Mutating a minibinder against a cupin type-2 domain protein

The target is a cupin type-2 domain-containing protein from Candidatus Verstraetearchaeota.

Target sequence: MTKRVIDPKEARTFVPPLHYGCITRVLLEEANVGCKNLSMFRSEFEVGGRADPHTHPFEQAYYILKGRALVTIGNEEYKVKAGNALVFPPNVPHSIKNIGKTPLWLIAVNAPPK

Starting binder, 68 residues: NPNRLPTEDEMVDAIVEAIKEAAKLGKWDPNAPITDEDVDFQLRIARYFGWPLDSREAAEAALRRAQQ

Predicted structure:
């Protein structure tokens, strides 16, 4: 039976490399809901949590659910907050840090190129 | 340099450290036998993100290092 709805409490959780003070929940991927063209994660950064510079070979979008972050994309910095959406082009270095006094939660959507 | 990217070896080390951090947070049991599902997950995630774990053997090795 193919699931179409995922309860975050049941989502597989991991810590991505170069991420500190962060857990990430796998909400949607092929292995749980059968989707083939995207994945969706929720990342949860404690106060002071961060992801150090990294790249990936796909387009990734964030939507900020709560909190405030400083995001570096290439050579530019952006302060973002709840309700902001942002995009990381493939292979562009980026980083993120929770600069607020409360937890930072974001949705990450990953769309691999074909 | 705040934009310096890790080498492949540094990235493998970061993966091992991230697995250890998941263990500290109670999200993975480092004392239990490594399962095929654990290996499949690490390999799948690495392939999504282009990390240098490109075989089941490499993914299993990272998990074993995290147990040490």
């Amino acid at each position: 039976m193919t699931k179409r709805v995922i309860d975050p409490k049941e989502a597989r959780t991991f810590v991505p490399p170069l991420h500190y003070g962060c857990i990430t929940r796998v909400l949607l991927e092929e292995a749980n809901v059968g989707c083939k063209n995207l994945s969706m994660f929720r990342s949860e950064f404690e106060v002071g949590g961060r992801a150090d510079p990294h790249t990936h070979p796909f387009e990734q979008a964030y939507y900020i659910l709560k909190g405030r972050a400083l995001v570096t994309i290439g050579n530019e910095e952006y302060k973002v907050k709840a309700g902001n959406a942002l995009v990381f082009p493939p292979n562009v270095p980026h980083s993120i840090k929770n600069i607020g006094k409360t937890p930072l939660w974001l949705i990450a959507v990953n769309a691999p190129p074909k | 340099n705040p934009n310096r990217l890790p080498t492949e070896d540094e990235m493998v080390d970061a993966i091992v450290e991230a697995i250890k951090e998941a263990a500290k947070l109670g999200k993975w049991d480092p004392n239990a036998p490594i399962t095929d599902e654990d290996v499949d997950f690490q390999l799948r995630i690495a392939r999504y993100f282009g990390w240098p774990l490109d075989s089941r053997e490499a993914a299993e090795a990272a998990l074993r290092r995290a147990q040490q």

Every structure described here, and every gain, loss or tie, is a computational estimate rather than a measurement.

Step 1. A14V and F49M change binder Ala14, which rests on target Leu18, and binder Phe49, which lies against target Phe41, His56 and Phe58. In this variant, predicted recognition of the target is poorer than in the starting design, which remains the current lead. Val14 adds contact with target Pro17, while Met49 loses Phe58 but forms a backbone hydrogen bond to His56. These contacts do not clearly explain the decline.

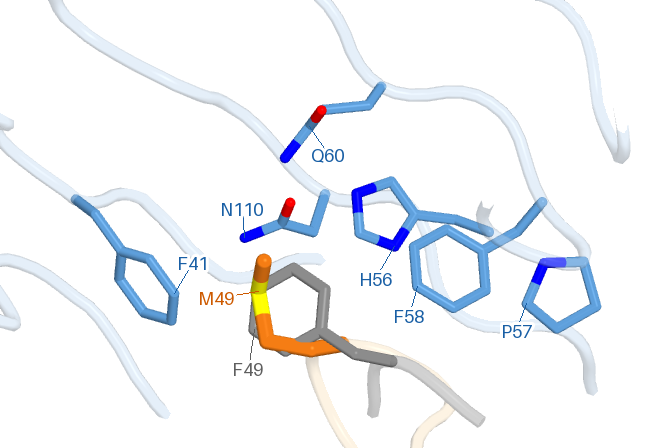
F49M beside target Phe41, His56 and Phe58, with the old side chain gray, the new one orange and target residues blue. Throughout, dashed lines are the polar contacts of just the one model drawn; a bond that most other predictions lack is treated as absent in the text.

Step 2. N3D replaces binder Asn3, hydrogen-bonded to target Asn75, and A61E replaces an alanine with no steady target contact. The variant is predicted to bind about as well as the current lead, and neither mutation is kept. Neither new residue holds on to the target, which suggests that the lost hydrogen bond contributes little.

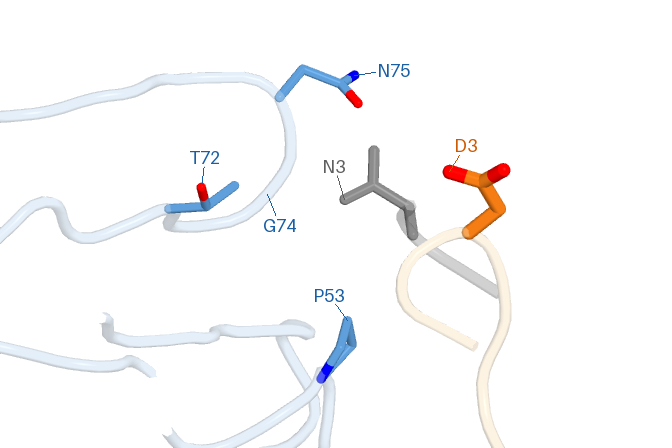
N3D near target Pro53 and Asn75.

Step 3. A22G, Y48M and F49M alter binder Ala22 (on target Val15), Tyr48 (on target Glu29 and Phe41) and Phe49 (on target Phe41, His56 and Phe58). The model indicates improved binding, and all three enter the current lead. Gly22 only grazes Val15. Met48 keeps both of the tyrosine's partners and adds a backbone hydrogen bond with target Lys114, while Met49 covers Phe41 and Phe58. Flexible methionines may fit this aromatic patch better than two rigid rings, although no single mutation can be credited.

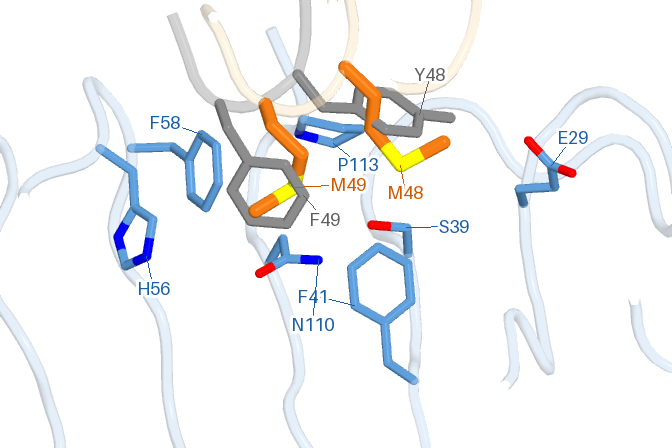
F49M and Y48M among target Glu29, Phe41, His56 and Phe58.

Step 4. N3W and M11Q replace binder Asn3, now only brushing target Pro53, and Met11, which sits on target Pro17 and Leu18. The predicted interaction gains strength over the current lead, and both are carried forward. The binder shifts, and Gln11 has no steady contact. Trp3 hydrogen-bonds to the backbone of target Pro53 and lies across Pro53, His54, Thr55 and Pro93, largely taking over from binder Leu5. An indole offers both a broad face and a hydrogen-bond donor, so Trp3 is the likelier contributor.

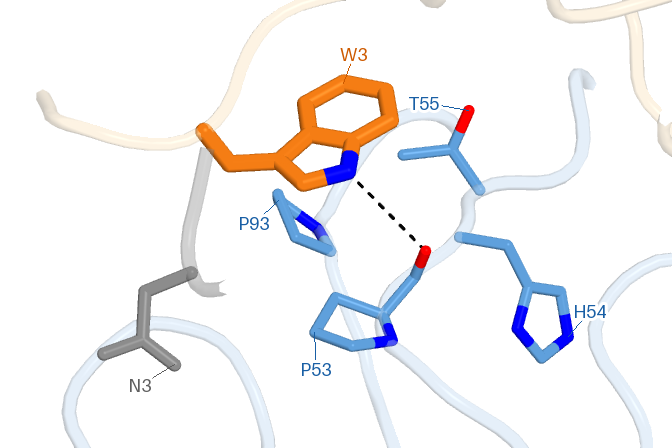
N3W against target Pro53, His54, Thr55 and Pro93, with the old binder laid onto the new pose.

Step 5. F41I and M48Q come next. Binder Phe41 contacts target Arg12, Phe14 and Val26, and Met48 now contacts target Phe41 and Phe58, with a backbone hydrogen bond to His56. The result is predicted to be a far looser binder than the current lead and is dropped. The model cannot place it reliably. Removing a ring at one site and putting an amide against aromatic residues at the other could each weaken the hydrophobic contact.

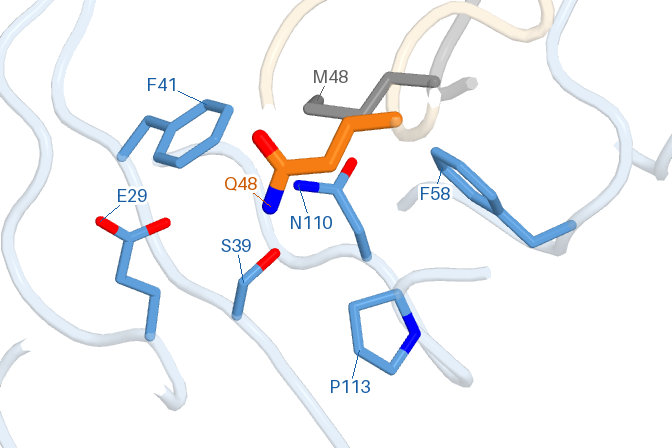
M48Q near target Phe41 and Phe58, with the variant laid onto the earlier design's pose.

Step 6. A18T and M48V change binder Ala18, on target Val15 and Pro17, and Met48, on the two target phenylalanines. Predicted recognition is far poorer than in the current lead, so both are discarded. Again no trustworthy arrangement emerges. Threonine and valine branch close to the backbone, which helices disfavor, and valine may also lack the reach of methionine.

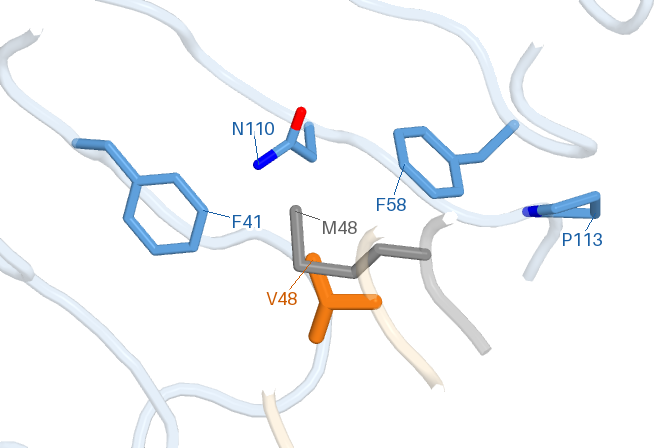
M48V near target Phe41 and Phe58.

Step 7. M48Y restores the original tyrosine in place of the methionine on target Phe41 and Phe58, and A62V changes a binder residue without steady target contact. This variant is expected to bind worse, and the current lead stands. Tyr48 hydrogen-bonds to target Glu29 and touches Ser39 and Phe41, but misses Phe58 and His56. Binder Trp3 also loses its hydrogen bond. Since Val62 makes no steady contact either, this is the clearest evidence for preferring methionine at 48.

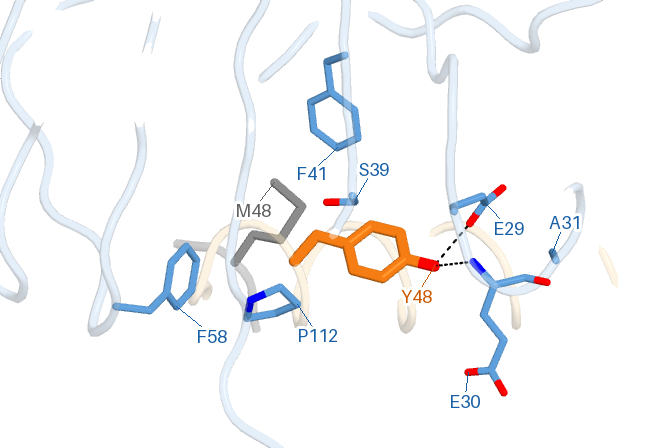
M48Y among target Glu29, Ser39, Phe41 and Phe58.

Step 8. F41Y and M48L revisit binder Phe41, on target Arg12, Phe14 and Val26, and Met48, on target Phe41, Phe58 and His56. The model indicates severely impaired binding, and neither is kept. The binder moves: Tyr41 hydrogen-bonds to the backbone of target Thr13 but leaves Val26, Leu48 gives up Phe58 and His56, and Trp3 loses its hydrogen bond. Hydrophobicity alone seems insufficient at 48, though the added hydroxyl at 41 may share the blame.

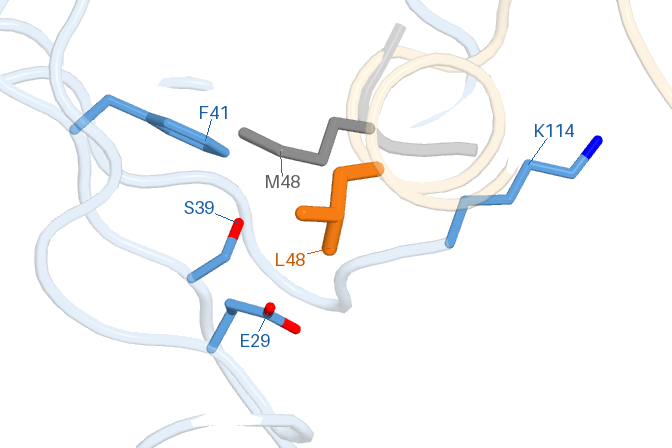
M48L near target Glu29, Ser39 and Phe41, with the old binder laid onto the new pose.

Step 9. I15L, K27A and R47K alter binder Ile15, which grazes target Pro17, Lys27, which rests on target Thr13, and Arg47, which grazes target Pro57 and Lys114. The predicted interaction roughly keeps the strength of the current lead, and none is adopted. Leu15 and Lys47 stay marginal, while Ala27 adds a backbone hydrogen bond to Thr13. Binder Glu17 and Glu21 gain hydrogen bonds to target Tyr20 and Gly21, perhaps offset by lost packing on target Leu18 and Arg12.

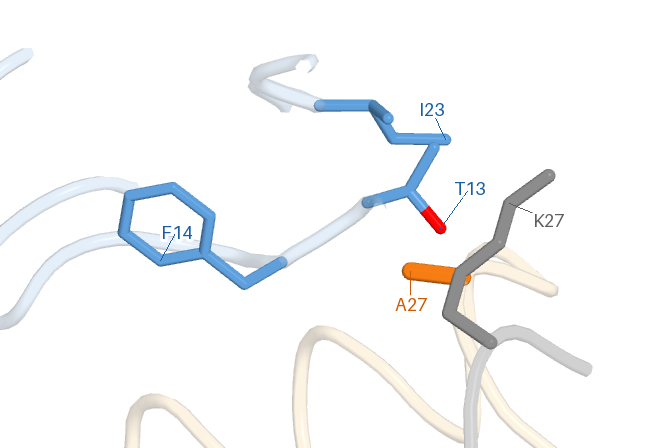
K27A beside target Thr13, Phe14 and Ile23.

Step 10. I19L changes a binder isoleucine with no steady target contact, and K27A again removes the lysine on target Thr13. The result is predicted to be a tighter binder and becomes the current lead. Ala27 hydrogen-bonds to Thr13 through its backbone and now touches target Phe14 too, and the Glu17 and Glu21 hydrogen bonds reappear. A small residue may let this binder loop approach more closely. Given step 9, however, the accompanying mutations matter, and Leu19, still without steady contact, may act through the binder's fold.

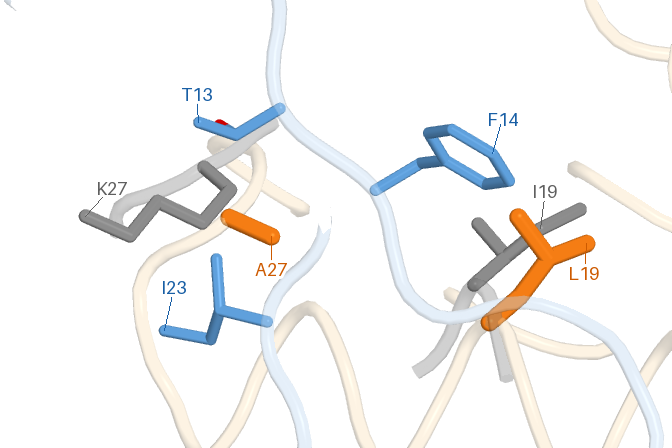
K27A and I19L, with target Thr13, Phe14 and Ile23.

Step 11. E21P, F41Y and M49F replace binder Glu21 (on target Val15, Tyr20 and Gly21), Phe41 (on target Arg12, Phe14 and Val26) and Met49 (now on target Pro17 and His54). Predicted recognition falls far below that of the current lead, and all three are dropped. No dependable pose is found. Proline probably disrupts the first helix, but Tyr41 also featured in the large loss of step 8.

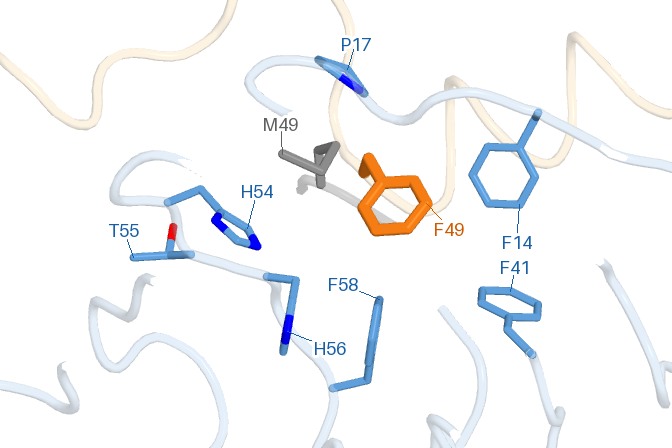
M49F among target Pro17, Phe41, His54 and His56.

Step 12. E21R and R44I change binder Glu21, hydrogen-bonded to the backbone of target Gly21, and Arg44, salt-bridged to target Glu29. The variant is expected to bind about the same, leaving the current lead unchanged. Arg21 still lies on target Val15 and Tyr20 and hydrogen-bonds to the His19 backbone instead, while Ile44 has no steady contact. Position 21 seems to accept either charge, and the salt bridge appears dispensable, unless the two effects cancel.

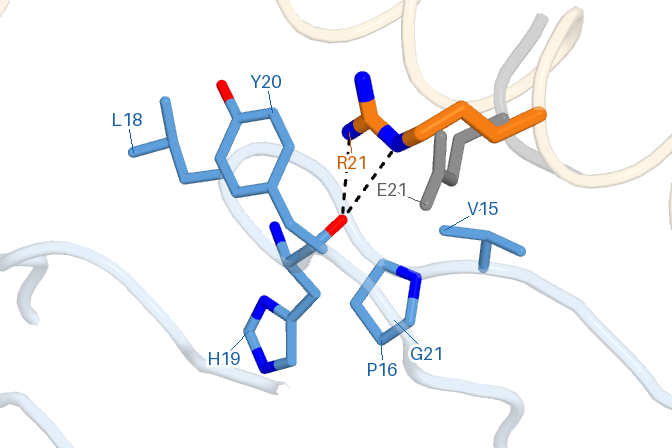
E21R beside target Val15, His19, Tyr20 and Gly21.

Step 13. R44W and M49E replace binder Arg44, paired with target Glu29, and Met49, on target Pro17 and His54. The model indicates impaired binding, and both are set aside. Trp44 spreads over target Val26, Glu29 and Phe41, but Glu49 keeps only Pro17, and binder Met48 loses its hydrogen bond to His56. A charge in this largely nonpolar spot is a plausible cost, though the tryptophan may contribute.

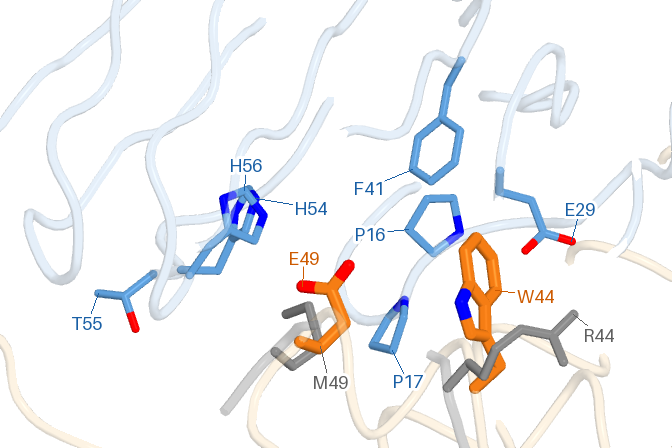
M49E and R44W among target Pro17, Glu29, Phe41 and His54.

Step 14. F41W and M49H change binder Phe41, on target Arg12, Phe14 and Val26, and Met49, on target Pro17 and His54. The predicted interaction loses strength against the current lead, which is retained. Both new residues keep their partners, and His49 adds target His56, yet the hydrogen bonds from binder Glu21 and Ala27 disappear. The new rings may nudge the binder out of its preferred fit.

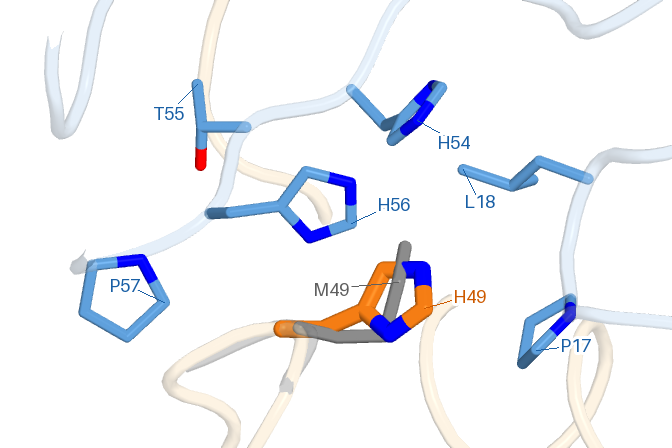
M49H beside target Pro17, His54 and His56.

Step 15. L25Y and M49L replace binder Leu25, on target Gly21 and Ile23, and Met49, on target Pro17 and His54. The result is predicted to be a much looser binder, and neither is kept. Tyr25 adds a hydrogen bond to target Glu46, but Leu49 moves over to target Phe14, Phe41 and Phe58, and the hydrogen bonds from binder Glu17 and Ala27 are lost. The new contacts apparently do not make up for the displaced ones.

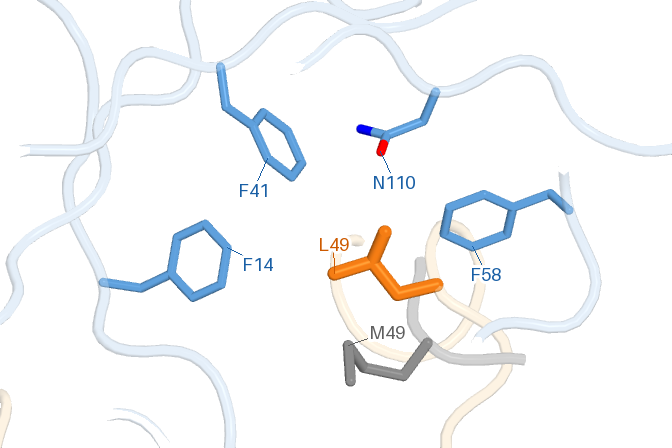
M49L near target Phe14, Phe41 and Phe58, with the old binder laid onto the new pose.

Step 16. A18P and R47S change binder Ala18, on target Val15, and Arg47, only just touching target Pro57 and Lys114. Predicted recognition is far poorer than in the current lead, and both are discarded. Ser47 remains peripheral, while Pro18 lies against target Leu18, His19 and Tyr20. Binder Glu21 leaves Val15 and comes near the like-charged target Glu46. Proline probably distorts the helix facing this loop.

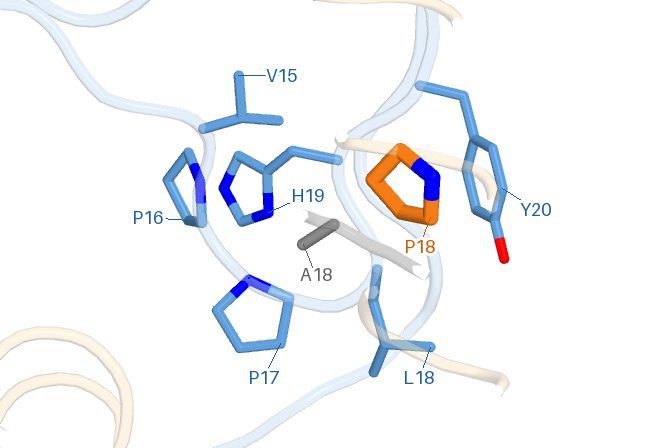
A18P beside target Val15, Leu18, His19 and Tyr20.

The best design overall comes from step 10 and carries N3W, M11Q, I19L, A22G, K27A, Y48M and F49M. Its interface is modelled with confidence, and it is predicted to bind far better than the starting design.

Final sequence: NPWRLPTEDEQVDAIVEALKEGAKLGAWDPNAPITDEDVDFQLRIARMMGWPLDSREAAEAALRRAQQ

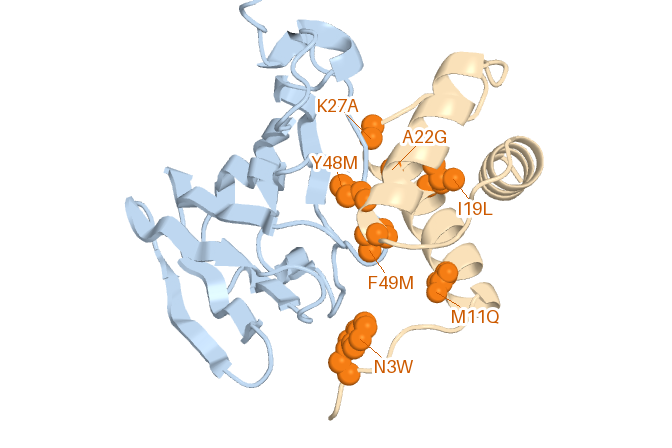
The final complex, target pale blue and binder pale orange, with side chains that differ from the start as orange spheres.

For this target, the predictions favor a hydrophobic second helix with closely fitted side chains. Binder Phe41 covers target Arg12, Phe14 and Val26, Ile45 meets Phe14 and Pro17, Met48 reaches Phe14, Phe41 and Phe58, and Met49 sits on Pro17 and His54. Around this core they favor tryptophan at binder position 3, against target Pro53, His54, Thr55 and Pro93, and alanine at 18 and 27, beside target Val15 and Thr13. Binder Glu17 and Glu21 supply hydrogen bonds to the target loop at Tyr20 and Gly21, and Asp38 pairs with target Arg12. Positions 21 and 44 appear to allow some variation.

The predictions argue against proline in the first helix and against replacing binder Phe41 or either of the methionines at 48 and 49, even with similar residues. Every such variant fares worse in the model, though always alongside another mutation, so these preferences remain inferences.